User: The target is a DUF1033 family protein: MEKRWRVVSTKSDAEPWWFFDGWEKDIMEEWTFKDKHDAIEKYIKDIQSFQEKFPHKKMKKYHSIAFWDKREVAFCEACDDDLQVYHGLILFEDDKPMVIIDDSETAYKIDESMKTNR

The starting minibinder is: GEPTLKSLNDIRKQFSDADTSDEIEAASDALAELIKGFPDPDTLKTLQKLYEESLEELKTDPLAAEPVMDAVYAGYNAQAAYNAELKKQ

The two are predicted to dock like this:
Amino acid sequence: MEKRWRVVSTKSDAEPWWFFDGWEKDIMEEWTFKDKHDAIEKYIKDIQSFQEKFPHKKMKKYHSIAFWDKREVAFCEACDDDLQVYHGLILFEDDKPMVIIDDSETAYKIDESMKTNR
Amino acid sequence: GEPTLKSLNDIRKQFSDADTSDEIEAASDALAELIKGFPDPDTLKTLQKLYEESLEELKTDPLAAEPVMDAVYAGYNAQAAYNAELKKQ
């Protein structure tokens, strides 16, 4: 069957690279593409947009990215404390996070997009 | 002391923020101490084994903690459910 690429955003008290059970409940938006290049362009566009909104960012496994503002917290009653809210971006190939390290051009473009505001 | 959701979340954040081998080691040490606080001995033994199995990868990759952290959250949730059942008595 035909492959699909998905650009997924999350809003969660956990960074996107953990994928703890039930993480899918935190998906805010999902865009599906038949063309890998279109998905990568959307991903880079969303990285740029999120960098304008959130002062902090970190990229980890699968080139997934957490963006946050220290002032955006969610009260955790079970913790009796505030938890940091993270806005995540993840790129999927079908049902799995896309393995980008084998695509040096894509890895380069994503890495460069993370440097543009410094 | 016994694991709390806050302490689990704090250790997860330590791993996410770790950029150096010293920072990874500090997060790993904190996780080992948290595991010792589990009151159920079978749970504690299982978590210690998973922790020890992750140590080599943890030297360079803080996200190698993921299987241990997932199991720690599961152990915490099971303990919380048991405690909630006792409260009904």
């Amino acid at each position: 069957m035909e492959k699909r690429w998905r650009v997924v955003s999350t809003k969660s008290d956990a960074e996107p690279w953990w994928f703890f059970d039930g993480w899918e409940k935190d998906i805010m938006e999902e865009w599906t593409f038949k063309d890998k290049h279109d998905a990568i362009e959307k991903y880079i566009k969303d990285i740029q947009s999120f960098q304008e909104k959130f002062p902090h960012k970190k990229m980890k496994k699968y080139h997934s990215i957490a963006f946050w503002d220290k002032r955006e917290v969610a009260f955790c009653e079970a913790c009796d404390d505030d938890l940091q809210v993270y806005h995540g971006l993840i790129l999927f190939e079908d049902d799995k996070p896309m393995v980008i390290i084998d695509d040096s051009e894509t890895a380069y473009k994503i890495d460069e997009s993370m440097k543009t505001n410094r | 002391g016994e694991p709390t959701l806050k302490s689990l979340n704090d250790i997860r954040k330590q791993f996410s923020d770790a950029d150096t081998s010293d920072e990874i080691e500090a997060a790993s040490d904190a996780l080992a101490e948290l595991i010792k606080g589990f009151p159920d001995p079978d749970t504690l033994k299982t978590l210690q084994k998973l922790y020890e199995e992750s140590l080599e990868e943890l030297k360079t990759d803080p996200l190698a903690a993921e299987p241990v952290m997932d199991a720690v959250y599961a152990g915490y949730n099971a303990q919380a459910a048991y405690n909630a059942e006792l409260k009904k008595q």

Reply: Every structure and binding outcome here is computed rather than measured.

User: In the binder, Phe15 packs against target Trp18, Asp19 pairs with target Lys58, and Asp70 rests on target Phe20 near the like-charged Asp21. Is F15W+D19R+D70E worth pursuing for binding?

Reply: No, it is predicted to bind far worse, so the starting design remains the reference. No reliable pose emerges. Arg19 may repel target Lys58, but its effect isn't isolated.

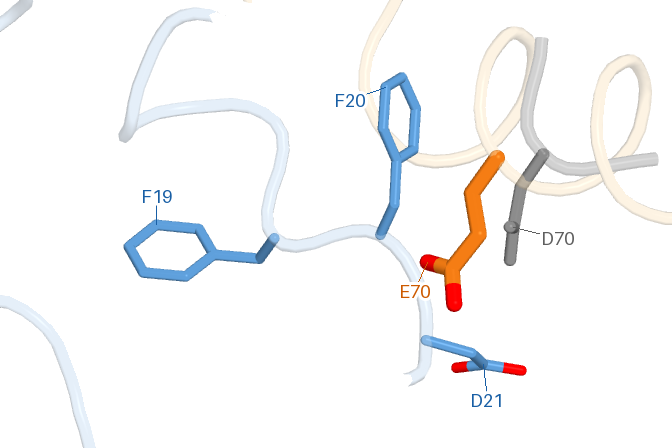
D70E is shown beside target Phe19, Phe20 and Asp21, with the old side chain gray, the new one orange and target residues blue. In every panel, a dashed line is a polar contact in that particular model; some don't hold up in repeat predictions, and the text doesn't count them.

User: Binder Arg12, in helix 1, touches target Ala14, Trp18 and Phe20, forms a salt bridge with Glu15 and hydrogen-bonds to the Asp13 backbone. Is binding worse or better with R12A?

Reply: Worse, by prediction, with no dependable pose. Alanine probably lacks the reach and charge to serve this aromatic and acidic patch.

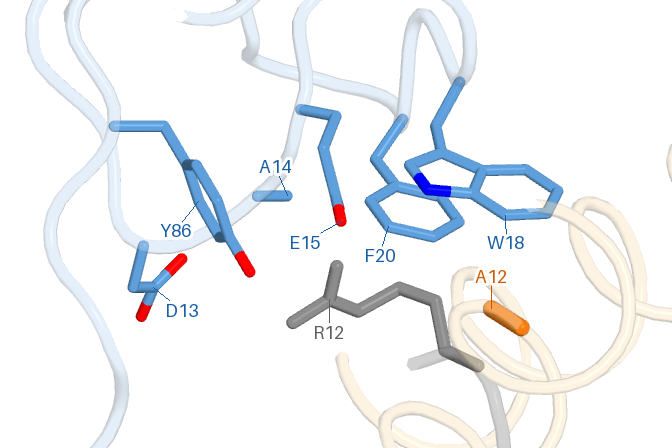
R12A is shown with target Asp13, Glu15, Trp18 and Phe20.

User: R12S+F15L+E66K replaces that arginine along with binder Phe15 and Glu66, which both lie against target Trp18. Is it a gain, a loss or neutral?

Reply: A predicted loss, and the binder's placement is uncertain. Removing arginine could be enough to explain it, though the other substitutions may contribute.

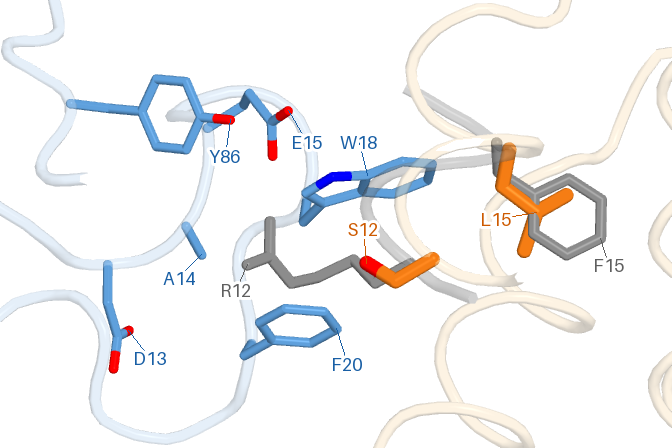
R12S and F15L are shown with target Glu15, Trp18 and Phe20.

User: Binder Met69, in helix 4, contacts target Trp18 and Phe20. Is R12S+M69P+D70V, where every replaced residue touches that phenylalanine, worth pursuing?

Reply: No, modelled binding is much weaker, without a trustworthy pose. Beyond the missing arginine, proline may distort helix 4 because it cannot donate a backbone hydrogen bond.

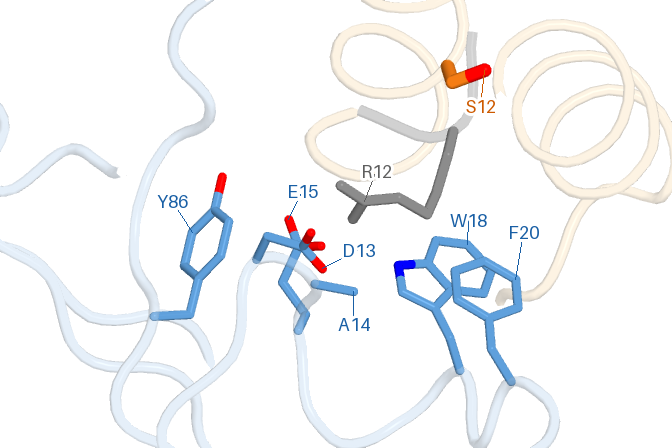
R12S is shown with target Asp13, Glu15, Trp18 and Phe20.

User: Binder Asn9, in helix 1, sits against target Leu83. Is binding worse or better with N9K?

Reply: Predicted binding is worse. A longer, charged side chain may fit poorly beside that leucine, but there is no reliable structure to check.

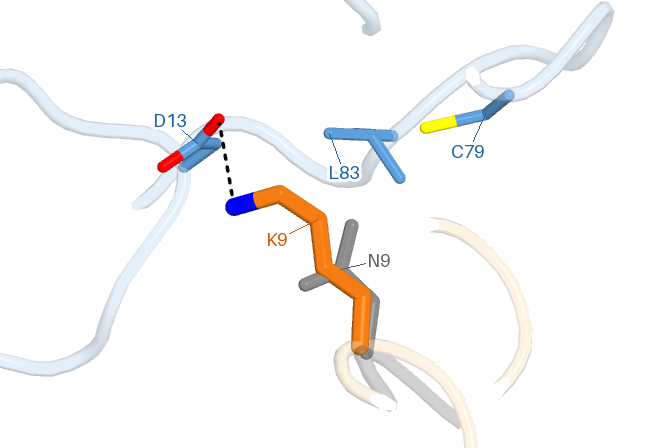
N9K is shown with target Asp13, Cys79 and Leu83.

User: Binder Ala80, in helix 4, has no stable target contact. Label A80K as gain, loss or neutral.

Reply: A large predicted gain, making this the reference. Lys80 only grazes target Ala78. Elsewhere, binder Lys13 hydrogen-bonds to target Tyr86, binder Asp61 pairs with target Lys61, and binder Glu66 hydrogen-bonds to the target's Phe19 backbone. Binder Met69 leaves target Trp18, and the like-charge contact between binder Asp70 and target Asp21 disappears. The benefit may come from this resettling, since the lysine's own contact explains little.

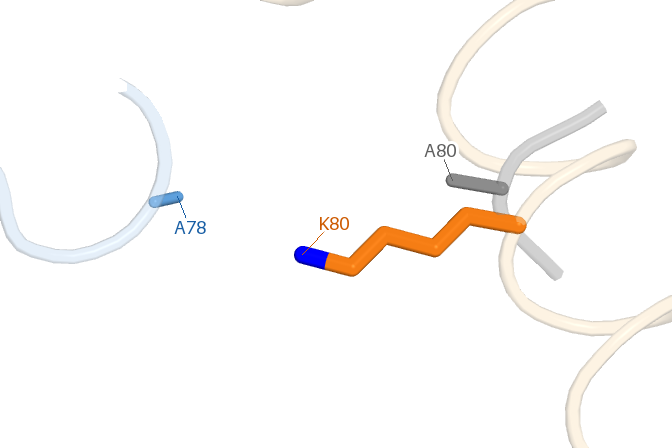
A80K is shown with target Ala78.

User: Binder Ile11 has no lasting contact, Arg12 holds the patch around target Glu15, and binder Leu63 nestles against target Trp17, Trp18, Lys60 and Lys61. Is I11A+R12Y+L63D worth pursuing?

Reply: No, it is expected to bind far worse, and its pose is unresolved. Tyrosine cannot keep arginine's salt bridge, and aspartate probably suits the tryptophans poorly.

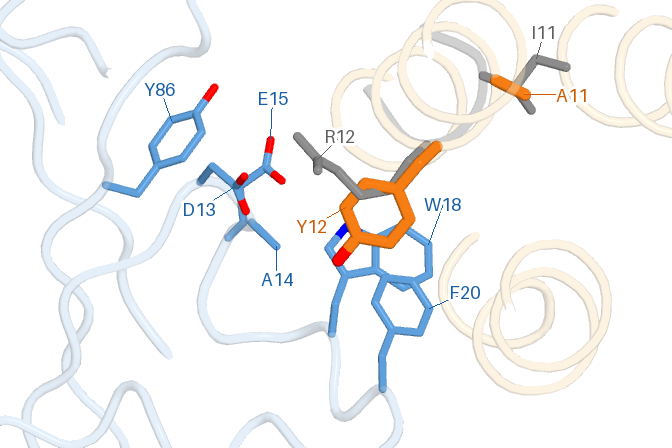
R12Y and I11A, laid onto the earlier design's pose, are shown with target Glu15, Trp18 and Phe20.

User: Binder Leu5 touches target Cys79, and the backbone of binder loop residue Ala18 hydrogen-bonds to target Lys60. Is binding worse or better with L5V+A18T+L63K?

Reply: Much worse in the prediction, with no clear pose. Lys63 would bring positive charge near target Lys60 and Lys61, and valine may fall short of Cys79, but neither cause is isolated.

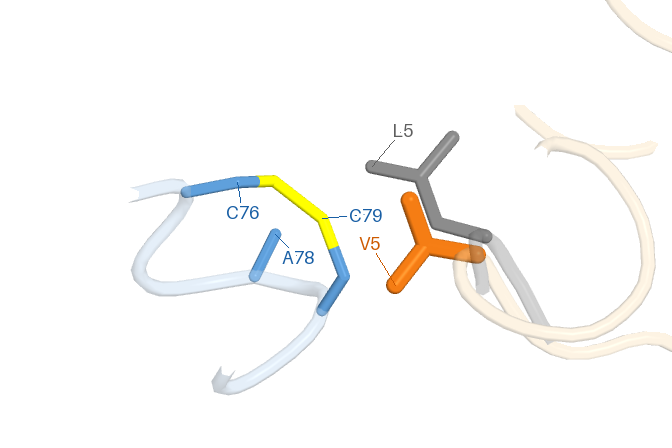
L5V, laid onto the earlier design's pose, is shown with target Cys76, Ala78 and Cys79.

User: Binder Arg12 still pairs with target Glu15 and lies on Trp18 and Phe20. How would you label R12N?

Reply: A large predicted loss, with no reliable placement. Asparagine can hydrogen-bond but is short and neutral, suggesting that polarity alone is insufficient here.

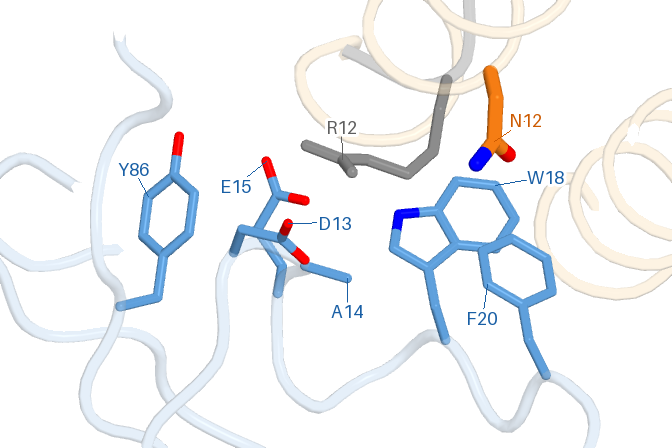
R12N, laid onto the earlier design's pose, is shown with target Asp13, Glu15, Trp18 and Phe20.

User: Binder Asp70 now touches target Phe20 and hydrogen-bonds to the Asp21 backbone. Is D70N worth pursuing?

Reply: No, it is predicted to bind worse. Asn70 keeps those contacts and adds a hydrogen bond to the side chain of target Asp21, while binder Asp17 pairs with target Lys58. However, the binder loses its hydrogen bonds to target Tyr86 and Phe19, and its Leu63 leaves target Lys60. Those losses may outweigh the additions.

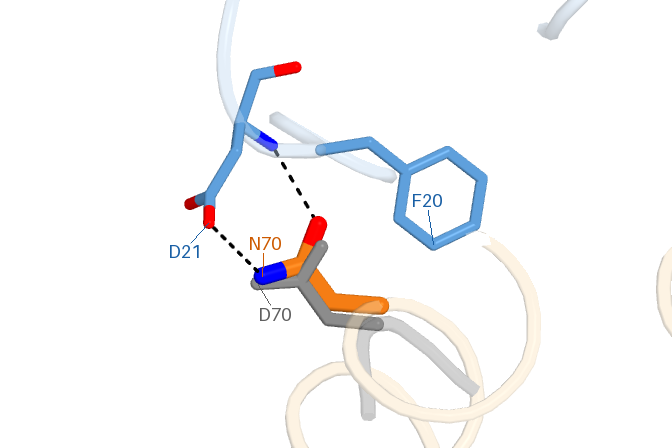
D70N is shown with target Phe20 and Asp21.

User: Along binder helix 4, Leu63 covers the target's tryptophans, Glu66 lies on target Trp18, Phe19 and Phe20, and Asp70 meets target Phe20 and Asp21. Is binding worse or better with L63E+E66L+D70K?

Reply: Far worse, as modelled. Glu63 forms a salt bridge with target Lys61 but leaves the tryptophans, Leu66 retains only target Trp18, and Lys70 hydrogen-bonds to the target backbone at Phe19 instead of Asp21. The new polar contacts probably cannot repay the lost aromatic packing.

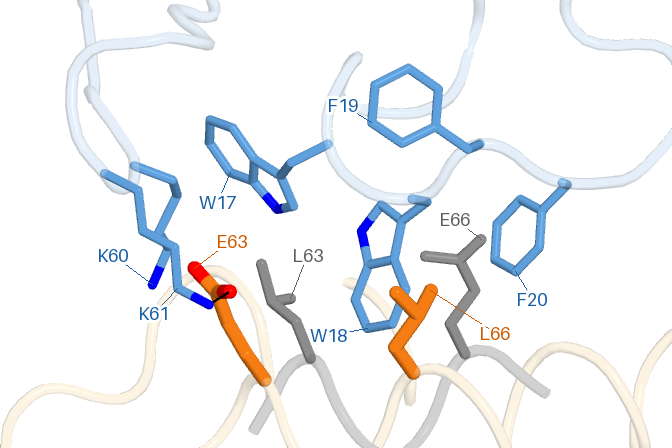
L63E and E66L are shown with target Trp17, Trp18, Phe19, Phe20 and Lys61.

User: Binder Ile11 and Ala74 make no steady contact, while Asp70 adjoins target Phe20 and Asp21. Label I11V+D70N+A74K as gain, loss or neutral.

Reply: A large computed gain, and this becomes the reference, retaining A80K. Lys74 forms a salt bridge with target Asp21, Asn70 hydrogen-bonds to that residue's side chain and backbone, and Val11 stays off the interface. The binder gives up its salt bridge to target Asp81 and its hydrogen bond to Tyr86. Since D70N alone is unfavorable, the new charge pair is a plausible cause, though A74K is never tested separately.

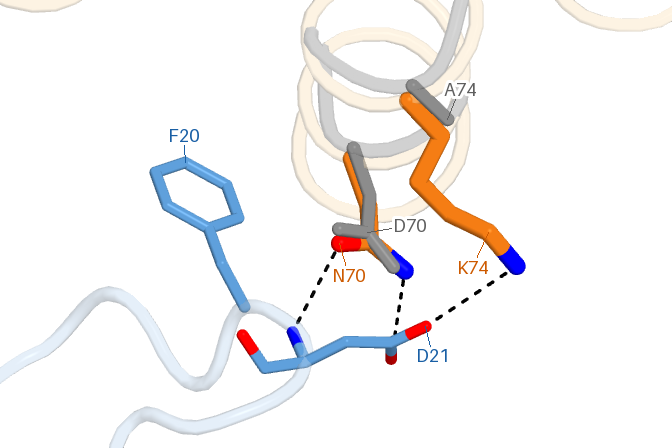
D70N and A74K are shown with target Phe20 and Asp21.

User: Binder Asn9 now just brushes target Cys79 and Leu83, while Thr46 and Glu56 in binder helix 3 lack stable contacts. Is N9R+T46Q+E56K worth pursuing?

Reply: No, predicted binding falls sharply. Arg9 pairs with target Asp81 and rests on Leu83, and binder Met69 regains target Trp18. But binder Ser16, Leu63 and Glu66 lose packing against target Glu15, Trp18 and Phe19, respectively. The bulkier residue may shift the binder, although the helix 3 substitutions could also matter.

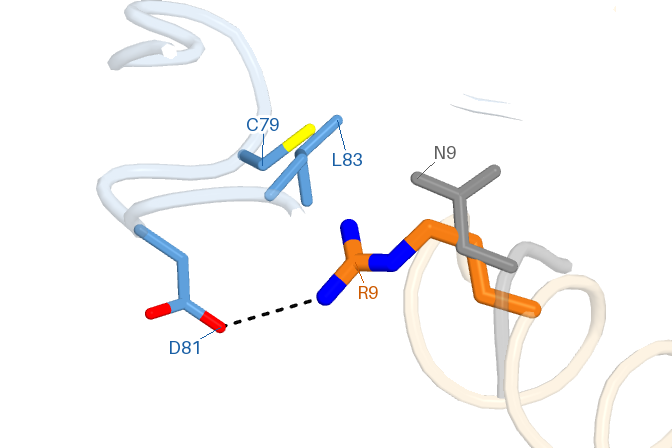
N9R is shown with target Cys79, Asp81 and Leu83.

User: Binder Tyr73 leans on target Phe20, and the binder's Ala18 backbone bonds to target Lys60. Changing these along with Asn9, is binding worse or better with N9E+A18N+Y73F?

Reply: Far worse by prediction, with no settled pose. Glu9 may be repelled by nearby target aspartates, but the altered loop and missing tyrosine hydroxyl are also candidates.

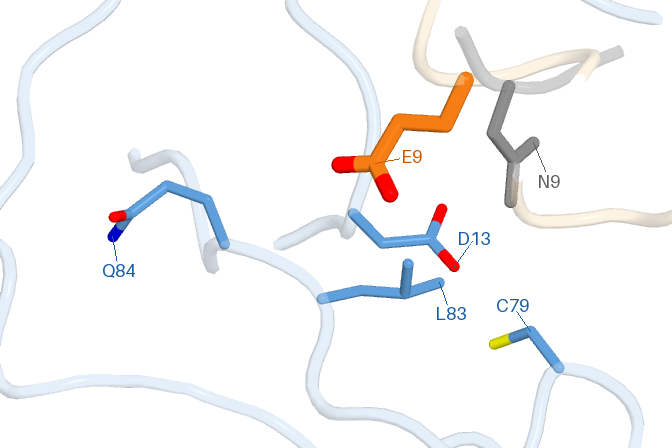
N9E is shown with target Asp13, Cys79, Leu83 and Gln84.

User: Binder Asp17, at the end of helix 1, lightly contacts target Lys58. Is D17E a gain, a loss or neutral?

Reply: A large predicted loss. Glu17 makes the same faint contact, so local chemistry doesn't explain it. The binder regains contacts with target Asp81 and Trp18 but loses its salt bridge to target Lys61 and Glu66's hold on target Phe19, which suggests a wider shift.

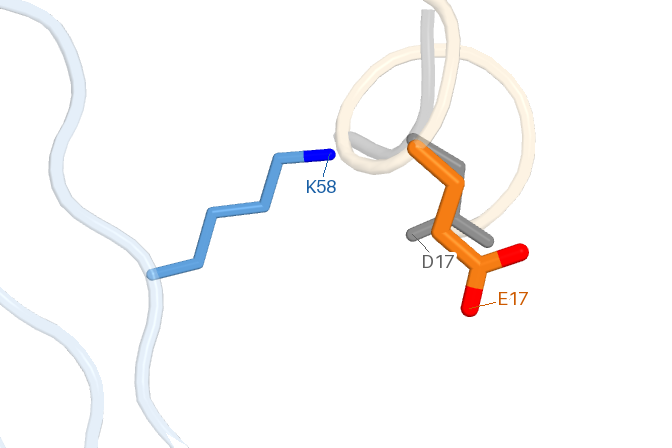
D17E is shown with target Lys58.

User: Binder Pro3 in a loop, Glu57 in helix 3 and Val72 in helix 4 have no persistent target contacts. Is P3V+E57G+V72A worth pursuing?

Reply: Yes, it is predicted to bind better and becomes the reference. The new residues make no steady contact either, so the interface doesn't explain the gain.

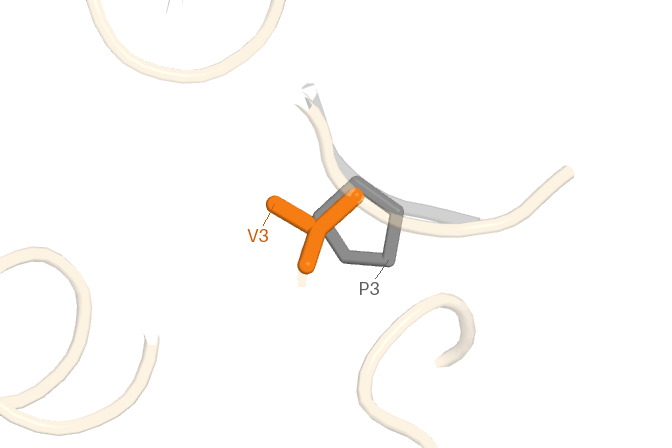
P3V is shown, with no target residue close enough to draw.

User: Which design is best overall?

Reply: That reference, carrying P3V+I11V+E57G+D70N+V72A+A74K+A80K. It is predicted to bind far better than the start, with a confidently modelled interface.

Its sequence is: GEVTLKSLNDVRKQFSDADTSDEIEAASDALAELIKGFPDPDTLKTLQKLYEESLEGLKTDPLAAEPVMNAAYKGYNAQKAYNAELKKQ

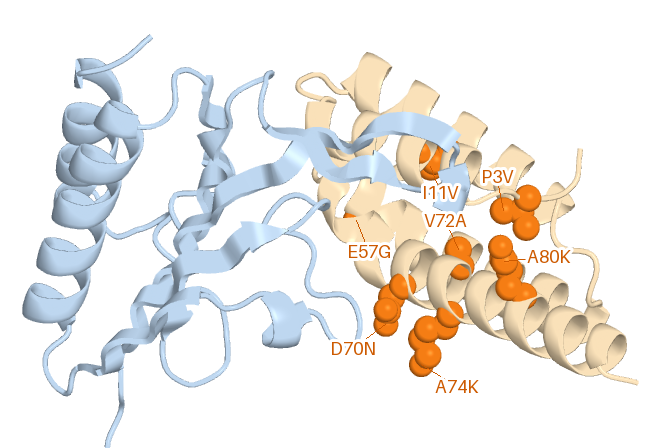
The final complex is shown with the target pale blue, the binder pale orange and side chains that differ from the start as orange spheres.

User: What does this target want from a binder?

Reply: The predictions favor covering the target's aromatic loop, Trp17 to Phe20, and pairing with the charges around it. On binder helix 1, that means long, positive Arg12 reaching target Glu15, aromatic Phe15 against target Trp18, and small Ser16 supplying hydrogen bonds. On helix 4, they favor hydrophobic Leu63 on the tryptophans, Glu66 bonding to the target's Phe19 backbone, and Met69 and Tyr73 against target Phe20.

At the edges, binder Leu5 covers target Cys79, and acidic Asp19 and Asp61 meet target Lys58 and Lys61. Neutral Asn70 together with positive Lys74 suits target Asp21. Binder Lys80 is also favored, apparently indirectly.

The predictions disfavor replacing binder Arg12, putting longer, charged residues at position 9, lengthening Asp17 or making D70N alone. Charge at position 63 and proline within helix 4 also look unfavorable, though that evidence comes only from combined substitutions.